The starting design is a 64-residue minibinder, two helices joined by a loop, and its target is a flavin reductase family protein from Hyphomicrobiales.

Target sequence: MNAPVVIPPAAVPVGRDLFKTVSSHWPSGVAVVTTAAGDGTLHGLTMSAVIALSLEPMQFLISVDKTSNTLPVLKEKRRFCINFLSSEQRDICMLFASKAADKFASVGHRLSDTGLPMIDGAVSCINCDVNSIIASGDHEIMIGDVRDMEHFGGEPLIHFKRSFHKARPA

Starting design: GKKERLKEIYKPFSKGMNALFKRQDAVYERSGGKDTPEADRELAEIEAKIEELKEAFEEADRRQ

Predicted structure:
Amino acid sequence: MNAPVVIPPAAVPVGRDLFKTVSSHWPSGVAVVTTAAGDGTLHGLTMSAVIALSLEPMQFLISVDKTSNTLPVLKEKRRFCINFLSSEQRDICMLFASKAADKFASVGHRLSDTGLPMIDGAVSCINCDVNSIIASGDHEIMIGDVRDMEHFGGEPLIHFKRSFHKARPA
Amino acid sequence: GKKERLKEIYKPFSKGMNALFKRQDAVYERSGGKDTPEADRELAEIEAKIEELKEAFEEADRRQ
Repeated sequence: MNAPVVIPPAAVPVGRDLFKTVSSHWPSGVAVVTTAAGDGTLHGLTMSAVIALSLEPMQFLISVDKTSNTLPVLKEKRRFCINFLSSEQRDICMLFASKAADKFASVGHRLSDTGLPMIDGAVSCINCDVNSIIASGDHEIMIGDVRDMEHFGGEPLIHFKRSFHKARPA
Repeated sequence: GKKERLKEIYKPFSKGMNALFKRQDAVYERSGGKDTPEADRELAEIEAKIEELKEAFEEADRRQ
């Protein structure tokens, strides 16, 4: 009887650089998640950590950095709108990746029935009510029950290998 | 007002970001989408410039 061959584990750097390399090879859409403070002040942040989580019930998941200025507003409002960006909205992506205080003065939008920004030119908008919040590592996961959705079409903005792309058929 | 102030600082931010995006596009086109040491270095340089531009925009916003 032959013992199985033991293959030693490959020497793999386990640092942050490898994590970033590996994670950047998972292509993603790009979204701006919007909400509003109690006084009506509009907030939003760019993220790619968006998952269509469940069909029954209809739910989306977002993952928010604990250091985000938008996180406290999201937790207070307990509502968010996911705006899937189009390939023409790279500048909007970078605007909402910044910590500028008021980003909506330069961004065309309309308000949802609950007062949340829906960004003009987005591929889709999904309005959610927060169901649950789960802390993990340096992020907080928010599961949102879908309140309503609109789909407008257009080419999606894709992030892959540190740059932006358009979708095309394989 | 506040809207005019943000528009004034946003315009150079947007212009600068679009120029950096064109540089990213060019790196992707030259490398054919391949991971090469040259492409990695160029993308890291562009990312550093993106961060600088974001910081300048945030500073301009705070000063207003």

Both helices lie against the target, with the binder's Tyr10, Phe13, Met17, Phe21 and Phe57 covering a patch around the target's Met94 and Leu95. The loop end of the binder reaches the target's Lys161 and Arg162, while the opposite end meets target residues 97 to 106. All structures here are computed, as is every verdict on whether a mutation helps, hurts or leaves binding alone. Each round is compared with the parent sequence, the best design up to that point.

## Round 1: E58Q

Following E58Q, the complex with the target is predicted to be less stable. In the binder's second helix, Gln58 still touches the target's Ser98 and Lys99 and hydrogen bonds to the Lys99 backbone, as Glu58 does. The contacts don't explain the drop, though losing a negative charge near a lysine may matter. The parent stays.

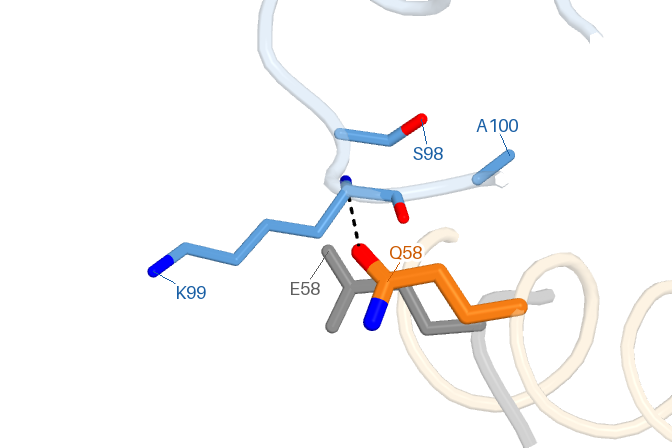
E58Q beside Ser98, Lys99 and Ala100, with the old side chain in gray, the new one in orange and target residues in blue. These views use one predicted model apiece and draw its polar contacts as dashes; a bond that most other predictions lack is treated as absent in the text.

## Round 2: L6Y, Y10W, F21L

If the binder takes on L6Y, Y10W and F21L, its engagement with the target will likely be preserved. All three sit in the first helix. Tyr6 adds a hydrogen bond to the backbone of the target's Asp102 and reaches Lys103 and Ser106. Trp10 gives up tyrosine's hydrogen bond to the target's Asp91, and Leu21 loses touch with its Met94. Gains and losses may cancel, and none of the mutations is kept.

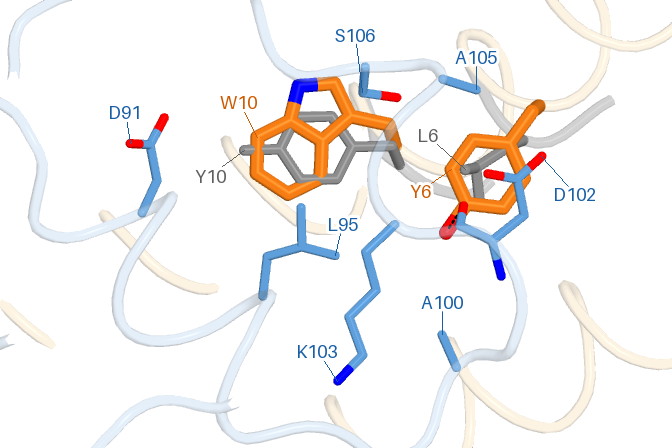
L6Y and Y10W near the target's Asp91, Leu95, Asp102 and Ser106.

## Round 3: F13L, D35E

Predicted binding after F13L and D35E is sharply reduced, and the binder can no longer be placed reliably. In the parent, Phe13 rests on the target's Met94 and Leu95, while Asp35 in the loop bonds to the target's His25 and Lys161. A smaller hydrophobic side chain or a longer acid could each spoil the fit. Both are discarded.

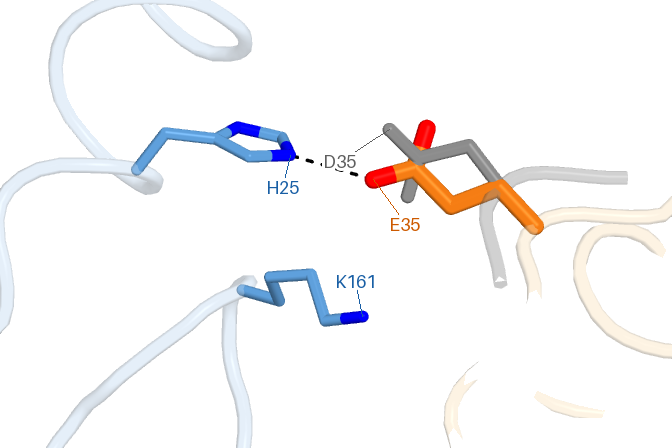
D35E with the target's His25 and Lys161.

## Round 4: D25E, D35F, D61A

The D25E, D35F, D61A variant probably binds the target worse, and its position is uncertain. The parent's Asp25 and Asp35 form salt bridges with the target's Arg90 and Lys161, and Asp61 hydrogen bonds to the target backbone at Ala101. Glutamate keeps the charge, but phenylalanine and alanine have no polar group to offer, a plausible cost. The parent stays.

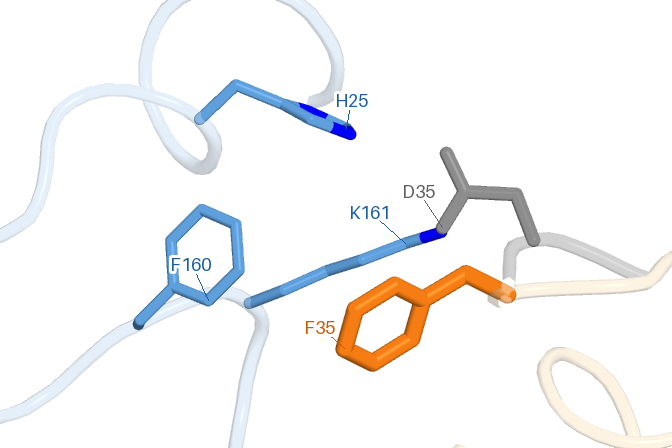
D35F near the target's His25, Phe160 and Lys161.

## Round 5: F21Y

Following F21Y, the modelled complex is less stable, with no dependable binding geometry. The binder's Phe21 sits among the target's Arg90, Met94 and Phe164. Tyrosine adds only a hydroxyl, which suggests that this spot lacks either the room or a hydrogen-bonding partner for it. The mutation is dropped.

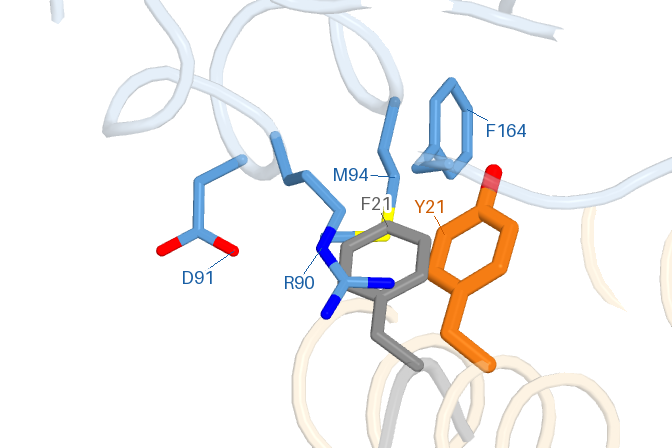
F21Y among the target's Arg90, Asp91, Met94 and Phe164.

## Round 6: F21Y, L43F, E58D

With F21Y, L43F and E58D, engagement with the target will likely be severely impaired. Again the binder finds no clear placement. Tyr21 is already unfavorable alone, Phe43 enlarges a residue that only grazes the target's Lys161 and Arg162, and Asp58 shortens the side chain that meets its Ser98 and Lys99. Either added mutation could deepen the loss, and the parent stays.

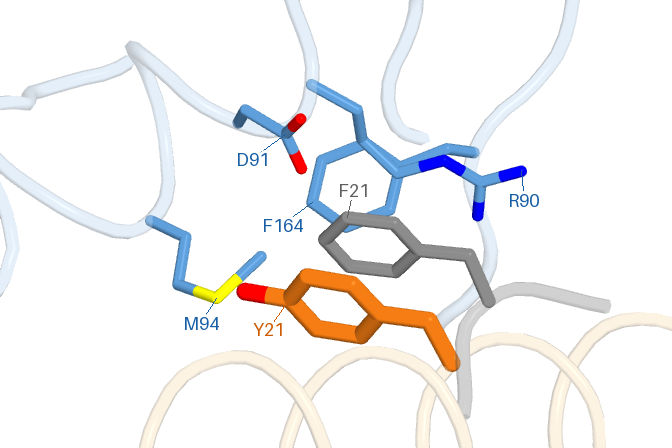
F21Y with the target's Arg90, Met94 and Phe164.

## Round 7: F21L

Binding to the target after F21L is predicted to improve. Leu21 keeps phenylalanine's contacts with the target's Arg90 and Phe164 but lets go of Met94. Elsewhere, the binder's Asp40 gains a salt bridge to the target's Arg162, while its Tyr10 loses the hydrogen bond to the target's Asp91.

A smaller nonpolar side chain may let the helices settle more comfortably. The result also suggests that L6Y and Y10W together offset this benefit in round 2. F21L enters the parent sequence.

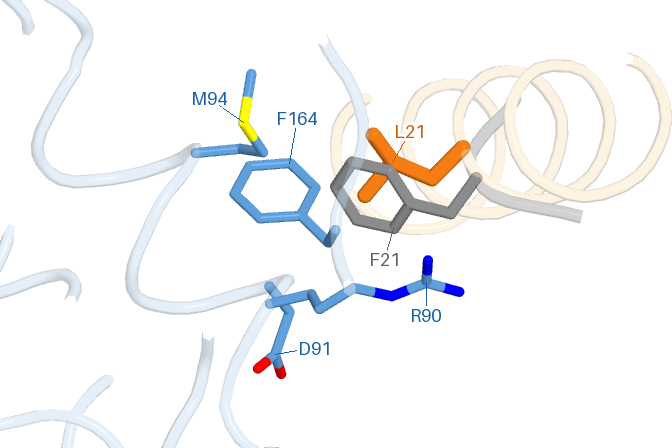
F21L among the target's Arg90, Asp91, Met94 and Phe164.

## Round 8: I9L, D61T

The I9L, D61T variant probably binds the target better. Neither residue at binder position 9 makes lasting contact with the target. Thr61, near the end of the second helix, keeps aspartate's contacts with the target's Ala100 and Ala101, including the backbone hydrogen bond. A neutral side chain may suit these alanines, or leucine may steady the first helix, but the contacts don't settle it. Both mutations are carried forward.

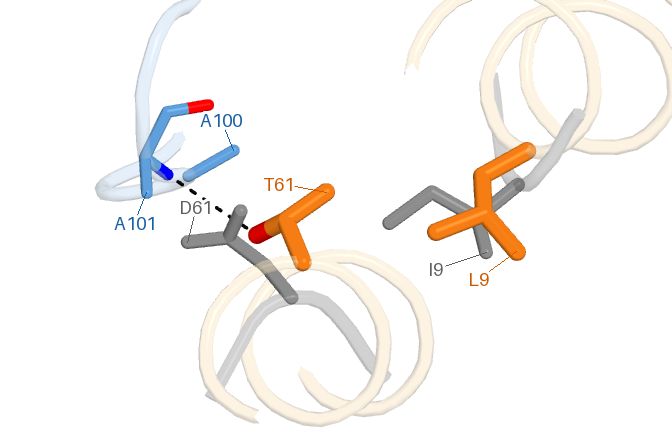
D61T and I9L, shown with the target's Ala100 and Ala101.

## Round 9: K7L, L21Q, T61L

Following K7L, L21Q and T61L, the computed complex is far less stable, and the binder's placement becomes unreliable. The parent's Lys7 only brushes the target's Ala105 and Ser106. The other mutations look more disruptive, since Gln21 brings a polar amide toward the target's Phe164 and Leu61 cannot form side-chain hydrogen bonds near its Ala101. None is kept.

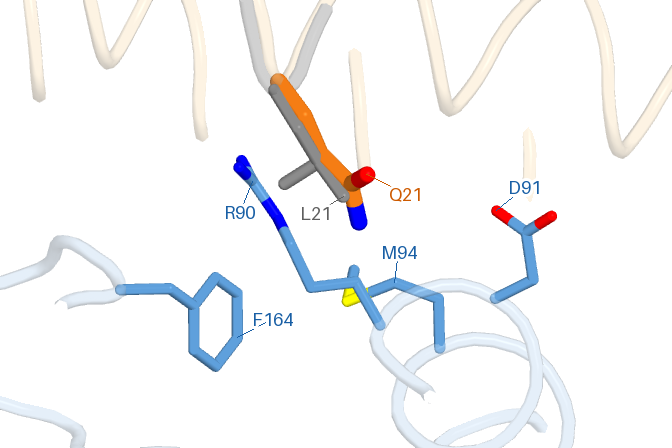
L21Q near the target's Arg90, Met94 and Phe164.

## Round 10: Y10W, K54S

If the binder takes on Y10W and K54S, its engagement will likely be impaired. Trp10 covers the target's Asp91, Leu95 and Ser106 without the Asp91 hydrogen bond that Tyr10 makes in the current parent, although the binder's Ser14 now supplies one. Lys54, in the second helix, bonds to the target backbone at Ala97 and touches Ser98, whereas Ser54 has no stable contact. That lost reach may contribute, and the parent stays.

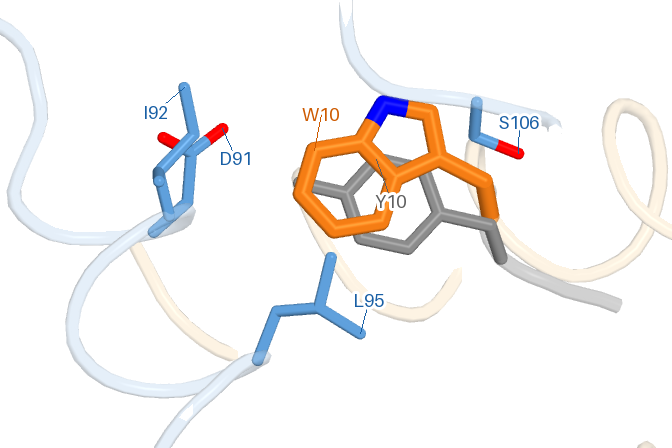
Y10W against the target's Asp91, Ile92, Leu95 and Ser106.

## Round 11: Y10F, K22D, A44D

Predicted binding after Y10F, K22D and A44D is improved. Phe10 keeps a ring against the target's Leu95 and Ser106, and the binder's Ser14 takes over the hydrogen bond to the target's Asp91. Asp22 replaces a lysine that has no regular partner and forms a salt bridge with the target's Arg90. Asp44 turns a glancing contact with the target's Arg162 into another salt bridge.

Acids facing arginines make good chemical sense, though no single mutation can claim the gain. All three join the parent sequence.

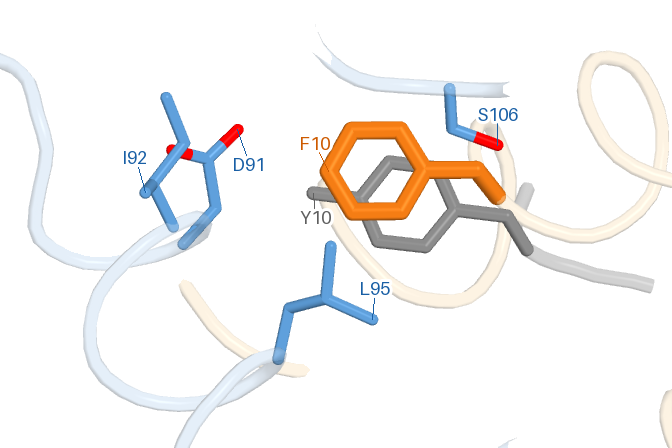
Y10F against the target's Asp91, Ile92, Leu95 and Ser106.

## Round 12: L6A, M17E, K34Y

The L6A, M17E, K34Y variant probably binds much worse, with no trustworthy placement on the target. Ala6 cuts back the leucine that lies against the target's Asp102 and Ala105, and Glu17 puts a charge where methionine meets the target's Met94. Either seems a likelier cause than Tyr34, since the loop lysine it replaces hardly reaches the target. All are discarded.

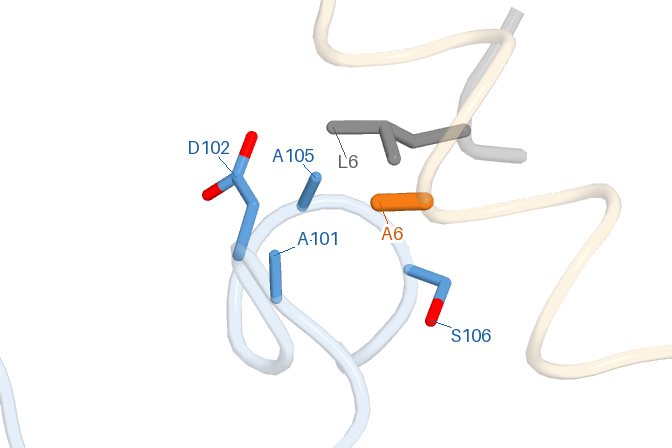
L6A near the target's Ala101, Asp102, Ala105 and Ser106.

## Round 13: D40E

Following D40E, the complex is predicted to be about equally stable. Glu40 keeps aspartate's salt bridge from the second helix to the target's Arg162, although the binder's Asp35 loses its hydrogen bond to the target's His25. The flexible arginine can apparently accommodate either acid. The parent keeps Asp40.

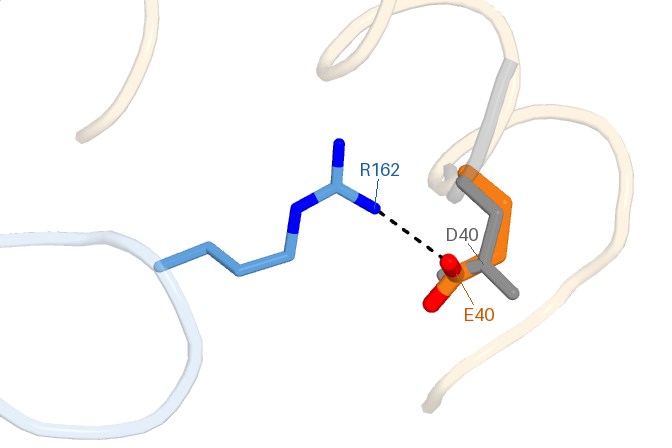
D40E facing the target's Arg162.

## Round 14: K2N, L21Q, D40Q

With K2N, L21Q and D40Q, engagement will likely be greatly impaired. Asn2 loses lysine's salt bridge to the target's Asp102, and Gln40 reduces the salt bridge with its Arg162 to a hydrogen bond. Gln21 still touches the target's Arg90 and Phe164, but is polar where leucine is hydrophobic. Lost charge pairing and poorer packing could both contribute, and the parent stays.

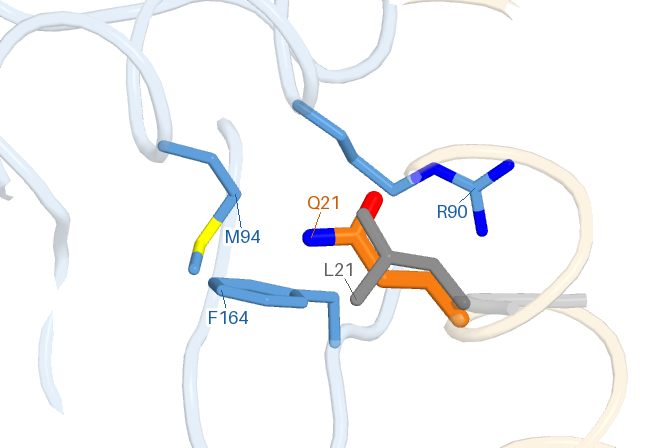
L21Q beside the target's Arg90, Met94 and Phe164.

## Round 15: K2R, L43F, K54M

Binding after K2R, L43F and K54M is improved, tentatively, in the model. Arg2 preserves the salt bridge to the target's Asp102, and Phe43 leans on its Arg162 as leucine does. Met54 gives up lysine's backbone hydrogen bond but lies across the target's Met94, Ala97 and Ser98. This extends the hydrophobic contact, an appealing explanation, although K54M is not tested alone. The three mutations are carried forward.

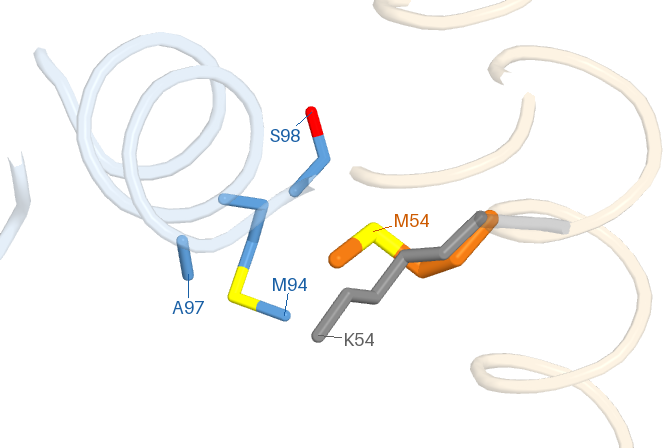
K54M against the target's Met94, Ala97 and Ser98.

## Round 16: F13L, F57V

The F13L, F57V variant probably binds far worse. The parent's Phe13 and Phe57 converge on the target's Leu95 from opposite helices. Leu13 no longer holds contact with the target's Met94 or Leu95, and Val57 leaves Leu95 and only skims Ala100. Shrinking both side chains seems to hollow out the middle of the interface, so both phenylalanines stay.

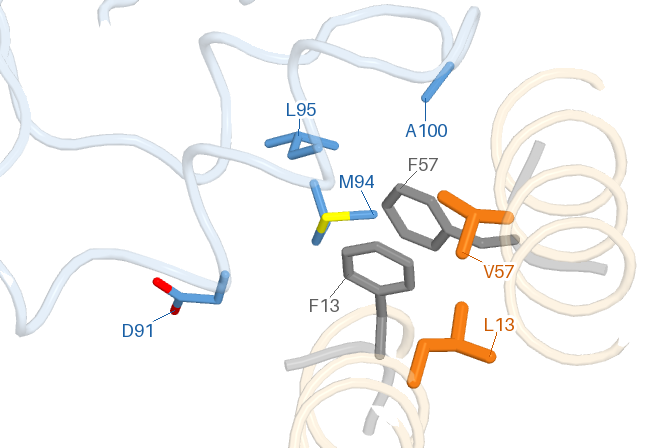
F57V and F13L around the target's Met94, Leu95 and Ala100.

## Round 17: D22L

Following D22L, the modelled complex is less stable. The binder's Asp22 forms a salt bridge with the target's Arg90, which Leu22 scarcely contacts. Because this mutation is made alone, it supports the idea that the acid is useful here, and that it contributed in round 11. The parent keeps Asp22.

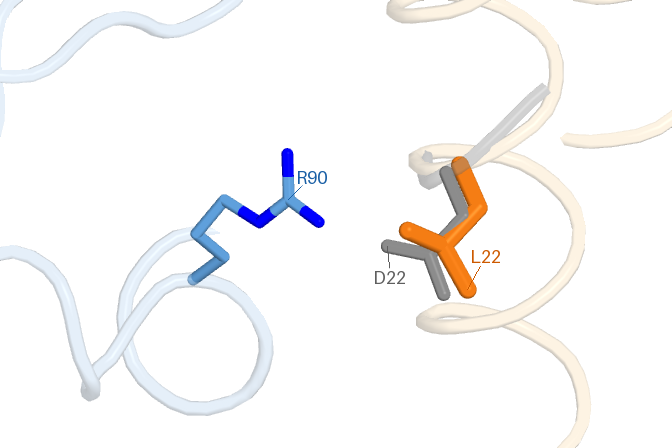
D22L beside the target's Arg90.

## Round 18: F13L, D35N, E58D

If the binder takes on F13L, D35N and E58D, its engagement will likely be badly impaired. Leu13 again falls short of the target's Met94 and Leu95. Asn35 trades the salt bridge with the target's Lys161 for a hydrogen bond to its His25. Asp58 bonds to the target backbone at Lys99 and Ala100 but loses Ser98. Every variant containing F13L fares much worse, though each carries other mutations too. The parent stays.

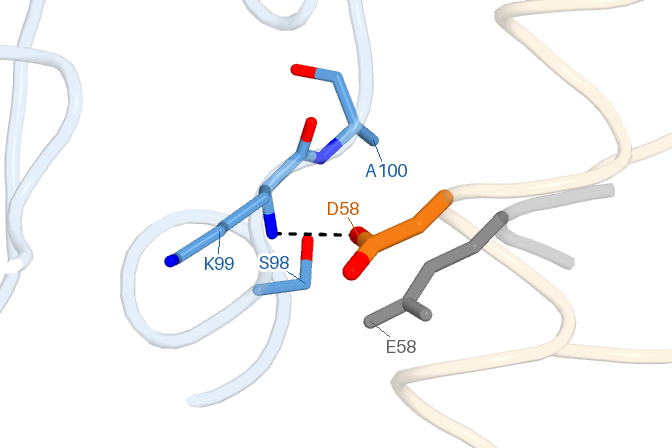
E58D near the target's Ser98, Lys99 and Ala100.

## The final design

The best design is the one from round 15, which carries K2R, I9L, Y10F, F21L, K22D, L43F, A44D, K54M and D61T. It is predicted to bind far better than the starting design, with a confidently modelled interface.

Final sequence: GRKERLKELFKPFSKGMNALLDRQDAVYERSGGKDTPEADREFDEIEAKIEELMEAFEEATRRQ

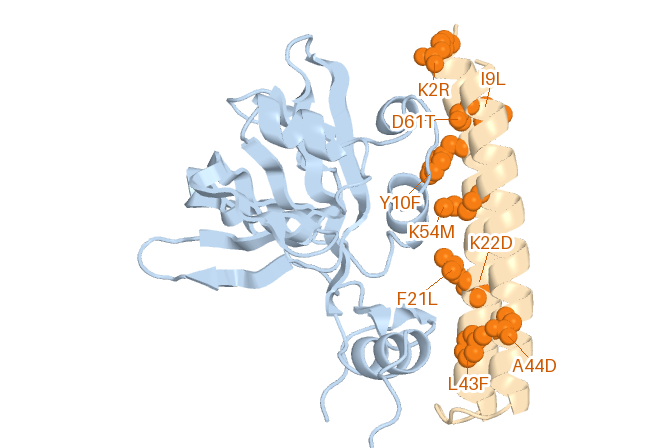
The whole final complex, with the target in pale blue, the binder in pale orange and side chains that differ from the start as orange spheres.

## What this target wants

The predictions favor a hydrophobic center over the target's Met94 and Leu95, supplied by the binder's Phe10, Phe13, Met17, Met54 and Phe57, with Leu6 alongside. Binder position 21, facing the target's Arg90 and Phe164, does best with a modest nonpolar side chain, leucine ranking above phenylalanine and tyrosine below.

Around that center, they favor complementary charges. The binder's Asp22 and Asp25 face Arg90, its Asp35 faces Lys161, and its acids at 40, 44 and 47 surround Arg162, with either aspartate or glutamate serving at 40. A basic residue at binder position 2 meets the target's Asp102. Among the other polar contacts, the binder's Ser14 bonds to Asp91, while its Glu58 and Thr61 hold the target backbone at Lys99 and Ala101.

The mutations to avoid are those that shrink the central side chains, put polar groups at binder positions 17 or 21, or remove the charges that meet the target. Much of this evidence comes from combined mutations, and the clearest single-mutation predictions favor Leu21, Asp22 and Glu58.